Scientist: What stands out on this target, a serine/threonine protein phosphatase, is a phenylalanine in a strand with an aspartate on either side: one greasy ring between two negative charges. The binder is an antibody Fv, a heavy-chain and a light-chain variable domain. Here are the sequences.

Target: MRNLKDGIRSLVKIDFYGNVHKYFRGTDKDKRCENEVRILKALEERGCDFVPKLLDFDLAEDYICTTNCGSPAPNISRKKSDSLFAKLEKEFGVQHDDPEPRNITYNEKEGKFCVIDFELSTLLPMPAIEESSEEE

Starting design: VH: EVQLQQSGPELVKPGASVKMSCKASGYDILDGRINWVKQSHGKSLEWIGRIFPSIDIIFYNQKFKGKATLTVDKSSRTAHMELRSLTSADSALYFCVRLGMENGTLQIYWGQGTTVTVSS VL: DILLTQSPAILSVSPGERVSFSCRASQSVSSFLHWYQQRTNGSPRLVIKYASTLESGIPSRFSGSGSGTDFTLSINSVESEDIADYYCQQIYRGPPTFGGGTKLEIK

Modelled complex:
């Protein structure tokens, strides 16, 4: 078990199963925790597979546990980063509050980039199915 | 299937300490949360605290800080709660309770309880 | 701490009758409230989770409703096996807290 982050806004640890435990701290921790739970639940219901899955939570303790989406990938190109945040909004109706490469990880087990940190994200209605001109 | 087996009844003197155990079978104790709950005469229930064995994080109800100490022995897969400086107010039934998510569904399992009786 | 008040202390009904248990919170707990059944000499058993979701293995005669501060557990046709104490628990804010319980008796 190892600390990934121990800061003013959160404590993040990885257990020996590889799952990520996050304890919200500081300003508005209750609201930030509740919002991340709400967003992650909605993303799972909507079929988004490039975000953490919510495994456990406890709002009374400002706590969540999620699957591990890999190590930070700050070297991701801006084009790929922008594409992921756009996909999140356009296909799954989640607008990330901080659409920057620092919120992107690389999941080596699944071979893909993931978006993390939804504590201040906005949940929109499920988007209608649209034709896409973008191919990956 | 998940089962929580708690240690047997304790009869202790005021001022002493007691340490009770909770052993899981049918799941890995490191895969979930272990809570402890006190049930007093008159049937009131009070949450004492919670330990996350996989990450060694413990939360206490403020009322029980200094009274209760929660630990987990990972090798024997056994959770423990120690109560110190016992008084008659500590006489109660104490449960361990496992919480965790399985296939997106919350699962809650209670042990059978350990009775603590504090008498002079 | 969020206070949960259960009323009445005792419900006494005939077999087959509908019964309702009340739990009121001192402040909103949204939908983060569980209901437990505890038979004599038994451990609590989860019946309803998150205000209204029936736990697997619990008979469909049990149901839960409410949000915010006012919650209800109902049994639409009471059976003798339902004789127990029933507790609500909030898991929304601060330390989890329990109501004082309501005892169900069959006449």
């Amino acid at each position: 078990m190892r600390n990934l982050k121990d800061g003013i806004r959160s404590l993040v640890k990885i257990d020996f199963y590889g799952n990520v435990h996050k304890y919200f701290r500081g300003t508005d921790k209750d609201k930030r925790c509740e919002n991340e739970v709400r967003i992650l639940k909605a993303l799972e219901e909507r079929g988004c597979d490039f975000v953490p899955k919510l495994l456990d939570f406890d709002l009374a303790e400002d706590y969540i546990c999620t699957t591990n989406c890999g190590s930070p990938a700050p070297n991701i190109s801006r084009k790929k980063s922008d594409s992921l945040f756009a996909k999140l909004e356009k296909e799954f109706g989640v607008q990330h509050d901080d659409p920057e490469p620092r919120n992107i990880t690389y999941n080596e087990k699944e071979g893909k980039f993931c978006v993390i940190d939804f504590e201040l994200s906005t949940l929109l209605p499920m988007p209608a199915i649209e034709e896409s001109s973008e191919e990956e | 299937e998940v089962q929580l087996q708690q240690s047997g009844p304790e009869l202790v003197k005021p001022g002493a300490s007691v340490k009770m155990s909770c052993k899981a079978s049918g799941y890995d104790i490191l895969d979930g949360r272990i809570n402890w709950v006190k049930q007093s005469h008159g049937k009131s229930l009070e949450w004492i605290g919670r330990i996350f064995p996989s990450i060694d994080i413990i939360f206490y109800n403020q009322k029980f800080k200094g009274k209760a100490t929660l630990t987990v022995d990972k090798s024997s897969r056994t959770a423990h709660m120690e109560l110190r400086s016992l008084t008659s107010a500590d006489s109660a039934l104490y449960f361990c309770v496992r919480l965790g998510m399985e296939n997106g569904t919350l699962q809650i399992y209670w042990g059978q309880g350990t009775t603590v009786t504090v008498s002079s | 701490d969020i206070l949960l008040t259960q009323s009445p202390a005792i419900l006494s009904v005939s077999p087959g009758e509908r019964v309702s248990f009340s739990c009121r919170a001192s402040q909103s707990v949204s939908s983060f409230l569980h209901w437990y059944q505890q038979r004599t000499n038994g451990s609590p058993r989860l019946v309803i989770k998150y205000a209204s979701t029936l736990e697997s293995g619990i008979p469909s005669r049990f149901s839960g409703s409410g949000s915010g501060t006012d919650f209800t557990l109902s049994i639409n046709s009471v059976e003798s096996e339902d004789i127990a104490d029933y507790y609500c628990q909030q898991i929304y804010r601060g330390p989890p807290t329990f109501g004082g319980g309501t005892k169900l008796e069959i006449k």

Colleague: That phenylalanine is the target's Phe57, between its Asp56 and Asp58. I number each chain sequentially as shown, not by an antibody scheme. Everything here is computed: the structures are models, and the changes in binding are predictions, not measurements.

Scientist: The starting design is the first template. Take heavy-chain Ile55Phe, in CDR-H2. The template has no pose firm enough to say what Ile55 touches. Is the mutation predicted to help, hurt, or be neutral?

Colleague: It is predicted to hurt, so the template stays as it is. The variant has no trustworthy pose either, so contacts can't explain the result. Phenylalanine is larger and flatter than isoleucine, and my inference is that the extra bulk fits poorly here.

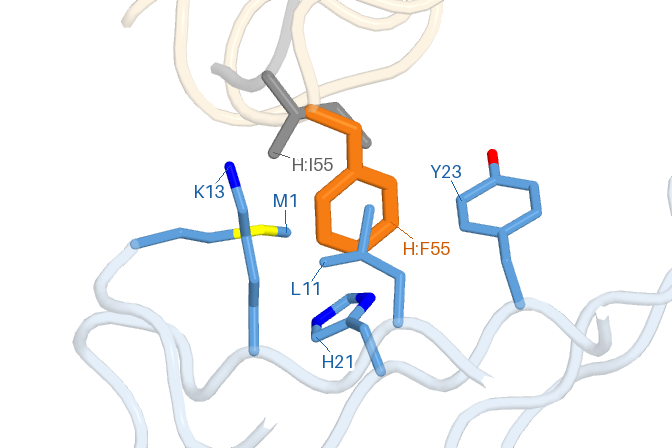
Heavy-chain Ile55Phe, with the old binder laid onto the new pose: old side chain gray, new one orange, and target residues Met1, Leu11, Lys13, His21 and Tyr23 blue. Dashes in these pictures mark polar contacts in a single prediction; only those that persist from model to model count as bonds in the text.

Scientist: Now light-chain Phe32Tyr, in CDR-L1. Again, the template gives no reliable contacts for the old residue. What is the predicted effect on binding?

Colleague: Positive. Light-chain Tyr32 is carried forward into the template. The model now settles, with Tyr32 lying against the target's Phe57 and Leu59. Tyrosine keeps the aromatic ring and adds a polar hydroxyl, which probably suits a greasy patch with charged neighbors.

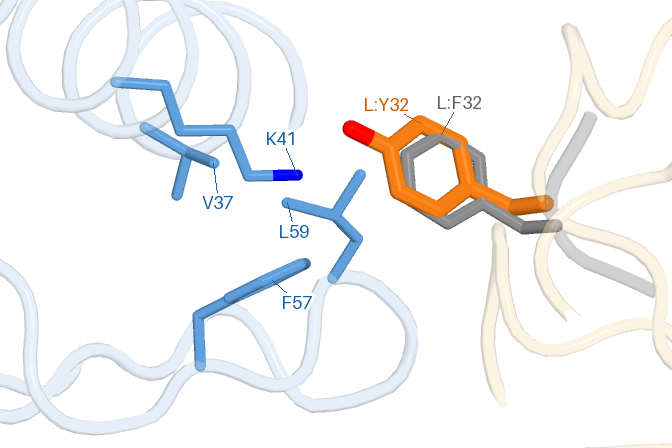
Light-chain Phe32Tyr, with target residues Val37, Lys41, Phe57 and Leu59.

Scientist: Heavy-chain Met101Ile is in CDR-H3, where Met101 rests against the target's Leu55 and Asp56. Is this variant predicted to bind more tightly than the template?

Colleague: No; predicted binding is weaker, and Met101 stays. The pose is too uncertain to show what Ile101 touches. Isoleucine is shorter and branched, so it may not replace methionine's long, flexible, uncharged reach.

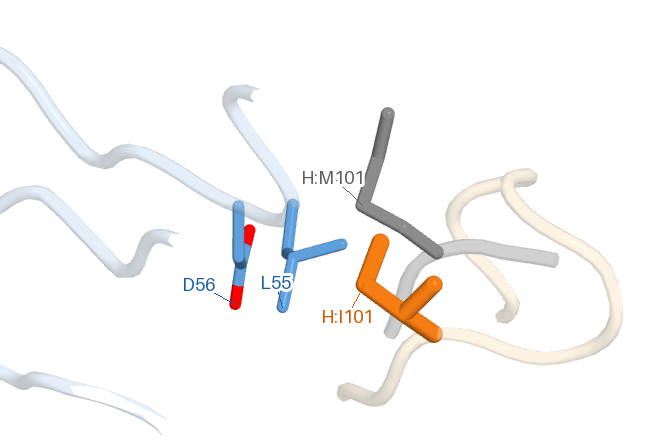
Heavy-chain Met101Ile, with target residues Leu55 and Asp56.

Scientist: Three mutations come together here: heavy-chain Asp31Pro in CDR-H1, light-chain Tyr50Trp in CDR-L2 and light-chain Gly94Phe in CDR-L3. In the template, Asp31 grazes the target's Tyr17, Tyr50 lies against Phe57, and Gly94 shares a backbone-to-backbone hydrogen bond with Ala60. Predicted to help, hurt, or be neutral?

Colleague: Predicted to hurt, and by a large margin. The template is unchanged. No reliable new contacts can be read, and with three sites altered at once, the blame can't be assigned to any one of them.

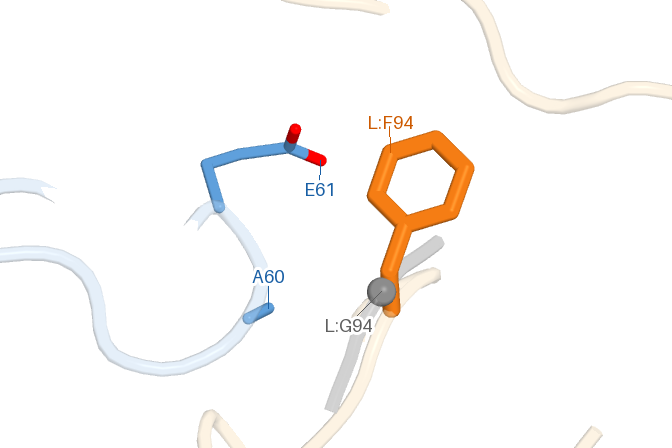
Light-chain Gly94Phe, with target residues Ala60 and Glu61.

Scientist: Another triple: heavy-chain Ile57Thr in CDR-H2, with light-chain Tyr50Ala and Gly94His. Ile57 sits against the target's Lys13 and Tyr23; Tyr50 and Gly94 have the contacts just described. What is the predicted effect?

Colleague: Negative, and strongly so; none of the three is kept. The model again offers no dependable pose. Threonine and alanine both give up greasy surface, which may contribute, but the variant doesn't separate the three mutations.

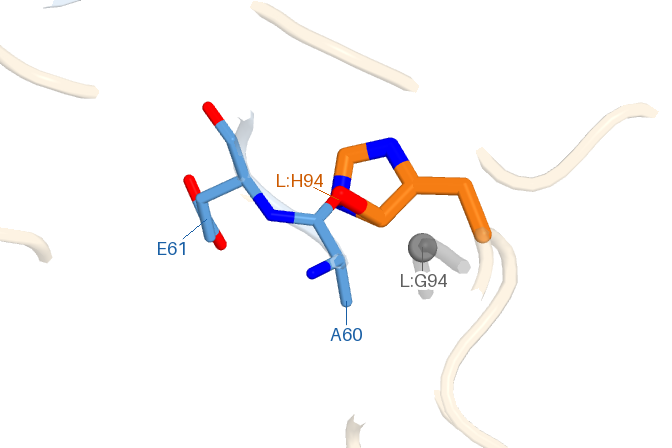
Light-chain Gly94His, with target residues Ala60 and Glu61.

Scientist: Heavy-chain Ile57Pro changes that CDR-H2 position alone. Ile57 still touches the target's Lys13 and Tyr23. Does the variant bind more tightly than the template, by prediction?

Colleague: No, it is predicted to bind more weakly, so Ile57 remains. Where Pro57 would sit is unclear from the model. Proline has a smaller greasy side chain than isoleucine, so it probably covers less of Tyr23 and of the carbon chain of Lys13.

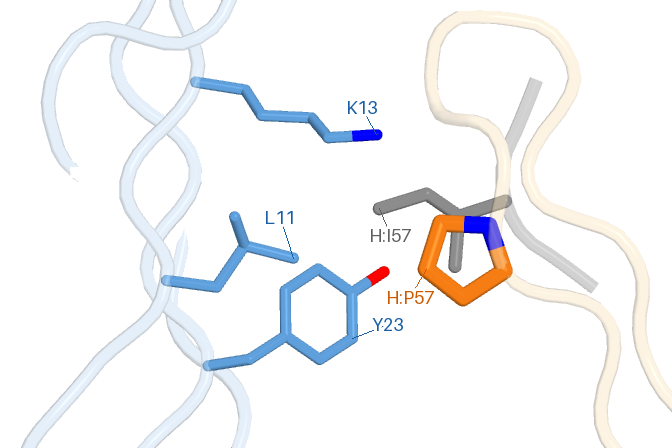
Heavy-chain Ile57Pro, with target residues Leu11, Lys13 and Tyr23.

Scientist: Light-chain Pro96Phe is in CDR-L3. Pro96 rests against the target's Ala60. Is it expected to help, hurt, or be neutral?

Colleague: It is expected to hurt badly, and Pro96 stays. The pose is lost, so there are no new contacts to compare. Phenylalanine is much bulkier than proline, and I infer that there is little room for it beside Ala60.

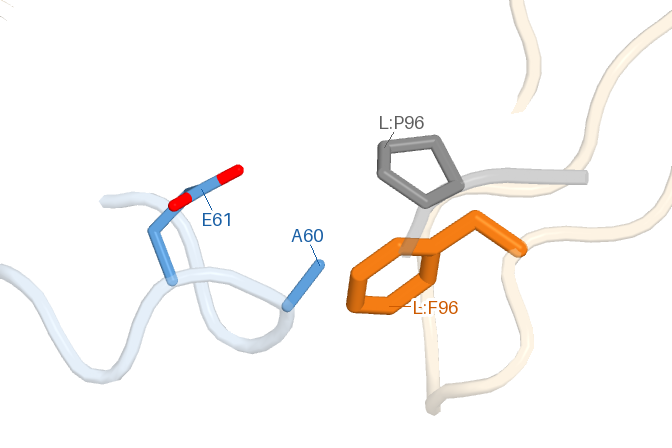
Light-chain Pro96Phe, with target residues Ala60 and Glu61.

Scientist: Light-chain Ile91Val, also in CDR-L3, removes one carbon. Ile91 only brushes the target's Leu59 and Ala60. What is the predicted effect?

Colleague: Positive. Light-chain Val91 joins Tyr32 in the template. Yet Val91 makes the same glancing contacts with Leu59 and Ala60, so the contacts don't explain the gain.

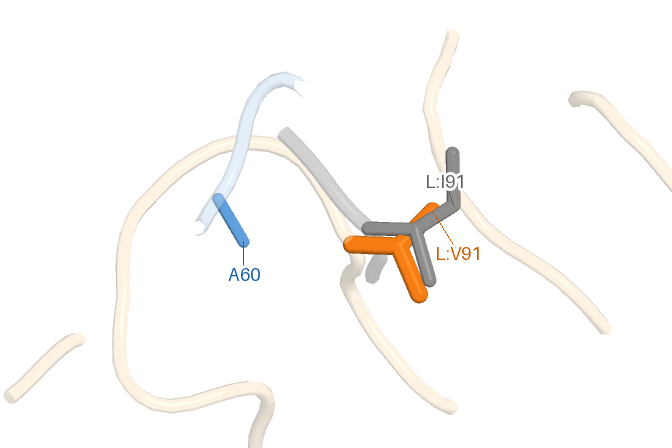
Light-chain Ile91Val, with target residue Ala60.

Scientist: Three heavy-chain mutations now: Phe52Trp and Ile55Val in CDR-H2, and Met101Arg in CDR-H3. Phe52 lies against the target's Tyr63; Ile55 touches Met1, His21 and Tyr23; Met101 meets Asp56. Is this variant predicted to bind more tightly than the template?

Colleague: No; predicted binding is far weaker, and the template stands. There is no pose solid enough to interpret. An arginine near Asp56 might look attractive on charge alone, but it doesn't rescue this combination, and the three effects can't be separated.

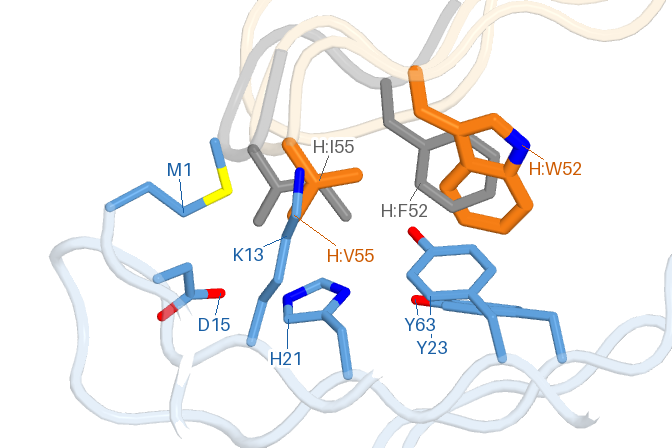
Heavy-chain Ile55Val and Phe52Trp, with target residues Met1, Lys13, Asp15, His21, Tyr23 and Tyr63.

Scientist: Ile55Val also appears in this heavy-chain triple, with Asp31Phe in CDR-H1 and Phe52Thr in CDR-H2. Asp31 grazes the target's Tyr17, while Phe52 and Ile55 have the contacts just given. Predicted to help, hurt, or be neutral?

Colleague: Predicted to help, by a large margin. All three mutations enter the template. Val55 now touches the target's Met1, Lys13, Asp15 and His21, and its backbone hydrogen-bonds to Lys13. Thr52 lightly meets His21, Tyr23 and Glu61, while Phe31 has no steady contact. Elsewhere, heavy-chain Arg33 gains contact with Asp58, where opposite charges plausibly help. Which mutation matters most is unresolved, but Val55 alone can't guarantee success, since the previous variant had it too.

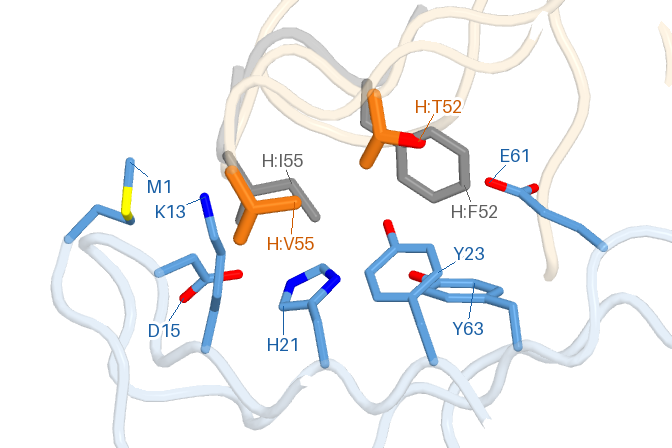
Heavy-chain Ile55Val and Phe52Thr, with target residues Met1, Lys13, Asp15, His21, Tyr23, Glu61 and Tyr63.

Scientist: Light-chain Tyr32Arg returns to CDR-L1, where Tyr32 covers the target's Phe57 and Leu59. What is the predicted effect?

Colleague: Negative, by a wide margin; Tyr32 stays. The model no longer gives a believable placement. Arginine replaces an aromatic ring with a positive charge, likely a poor match for two greasy side chains.

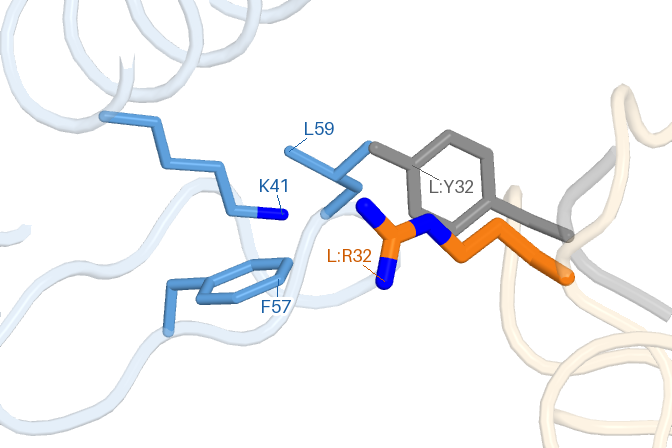
Light-chain Tyr32Arg, with target residues Lys41, Phe57 and Leu59.

Scientist: Light-chain Gly94Tyr changes Gly94 by itself. Its backbone hydrogen-bonds to the backbone of the target's Ala60. Is the variant predicted to bind more tightly than the template?

Colleague: No, predicted binding is essentially unchanged, and the template keeps Gly94. Tyr94 touches Ala60 only lightly, while light-chain Tyr50 gains contact with Phe57. That gain may offset the weaker contact at Ala60.

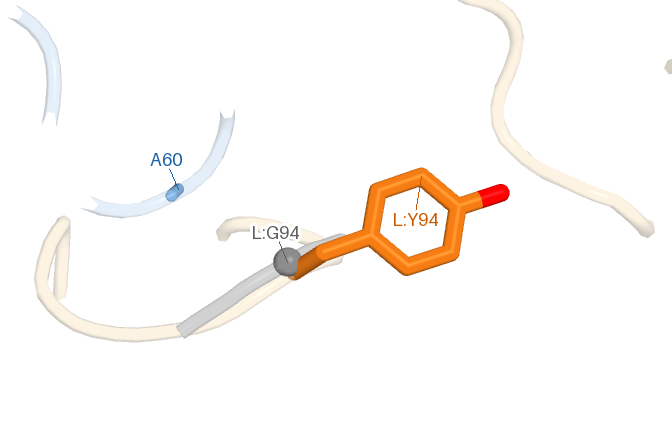
Light-chain Gly94Tyr, with target residue Ala60.

Scientist: Two CDR-H2 mutations arrive together: heavy-chain Val55Tyr and Phe59Lys. Val55 has the contacts it gained with the target's Met1, Lys13, Asp15 and His21, plus the backbone bond to Lys13. Phe59 lies against Tyr23 and Glu61. Is the pair predicted to help, hurt, or be neutral?

Colleague: It is predicted to hurt severely, so neither is kept. Tyr55 retains only His21, and Lys59 just grazes Glu61. Heavy-chain Ile57 loses Lys13 and light-chain Pro96 loses Ala60. Light-chain Tyr50 does reach Phe57, and the light-chain Arg93 side chain hydrogen-bonds to the backbone of Leu59. The lost greasy contact probably outweighs these gains, though the two mutations' shares are unknown.

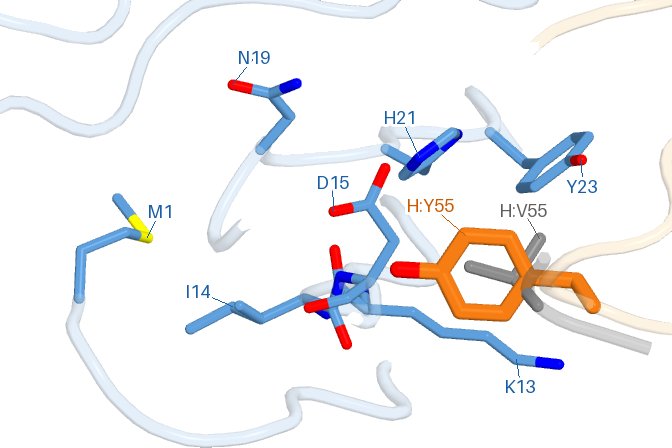
Heavy-chain Val55Tyr, with target residues Met1, Lys13, Ile14, Asp15, Asn19, His21 and Tyr23.

Scientist: Heavy-chain Ser54Ala in CDR-H2 comes with Leu99Thr in CDR-H3. Ser54 skims the target's Met1, Asp15 and His21; Leu99 has no steady contact. The predicted effect?

Colleague: Positive. Both mutations go into the template. Ala54 sits more firmly against Asp15, Thr99 still touches nothing steadily, and heavy-chain Leu30 gains Tyr17. Val55 loses its backbone bond to Lys13. The added contact at Tyr17 may help, but the pair can't be untangled.

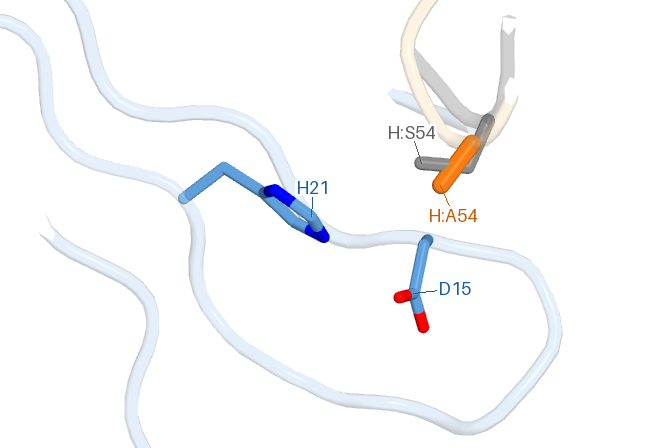
Heavy-chain Ser54Ala, with target residues Asp15 and His21.

Scientist: Heavy-chain Leu30Met is in CDR-H1, where Leu30 rests against the target's Tyr17. Is it predicted to bind more tightly than the template?

Colleague: No, predicted binding is about the same, and Leu30 stays. Met30 touches Tyr17 more lightly. Both side chains are greasy and similar in size, which probably explains the small difference.

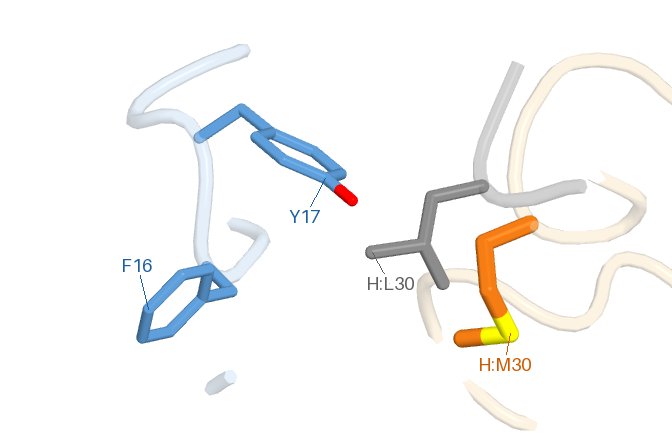
Heavy-chain Leu30Met, with target residues Phe16 and Tyr17.

Scientist: So which design is best overall?

Colleague: The template that includes Ala54 and Thr99. It is predicted to bind far better than the starting design, and its modelled interface is a confident one.

Best design: VH: EVQLQQSGPELVKPGASVKMSCKASGYDILFGRINWVKQSHGKSLEWIGRITPAVDIIFYNQKFKGKATLTVDKSSRTAHMELRSLTSADSALYFCVRTGMENGTLQIYWGQGTTVTVSS VL: DILLTQSPAILSVSPGERVSFSCRASQSVSSYLHWYQQRTNGSPRLVIKYASTLESGIPSRFSGSGSGTDFTLSINSVESEDIADYYCQQVYRGPPTFGGGTKLEIK

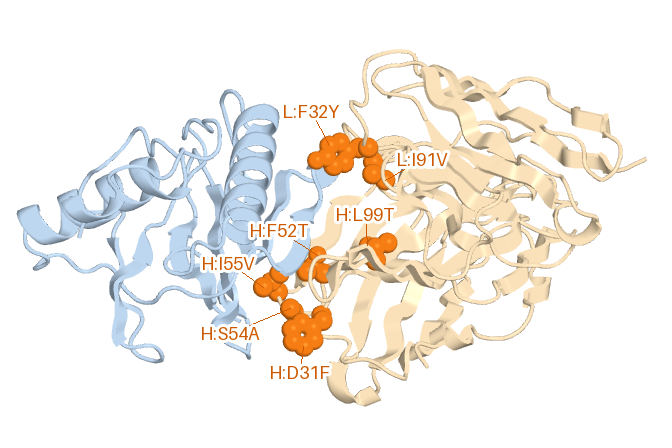
The whole final complex, with the target pale blue, the binder pale orange, and side chains that differ from the start shown as orange spheres.

Scientist: What does this target want from a binder?

Colleague: First, positive charge for its acids. In the final model, heavy-chain Arg33 forms salt bridges with Asp56 and Asp58, heavy-chain Arg50 with Asp58 and Glu61, and light-chain Arg93 with Asp30 and Glu34. Light-chain Tyr92 adds a hydrogen bond to Glu34. No variant changes these four residues, so their importance is read from the model.

Second, the predictions favor an aromatic residue at light-chain 32, over Phe57 and Leu59: tyrosine beats phenylalanine, and arginine should be avoided. Around Met1, Lys13, His21 and Tyr23, they favor compact greasy side chains at heavy-chain 55 and 57. Phenylalanine at 55 and proline at 57 each hurt alone. Heavy-chain Phe59 also covers Tyr23, but its replacement by lysine is tested only alongside Tyr55.

Third, keep heavy-chain Met101 and light-chain Pro96; isoleucine and phenylalanine, respectively, are predicted to be worse there. Near Tyr17, heavy-chain Leu30 and Met30 are nearly interchangeable, and Phe31 touches Tyr17 in the final model. Light-chain 94 accepts glycine or tyrosine, while phenylalanine and histidine appear only in failing combinations. The separate effects of Phe31, Thr52, Val55, Ala54 and Thr99 remain open.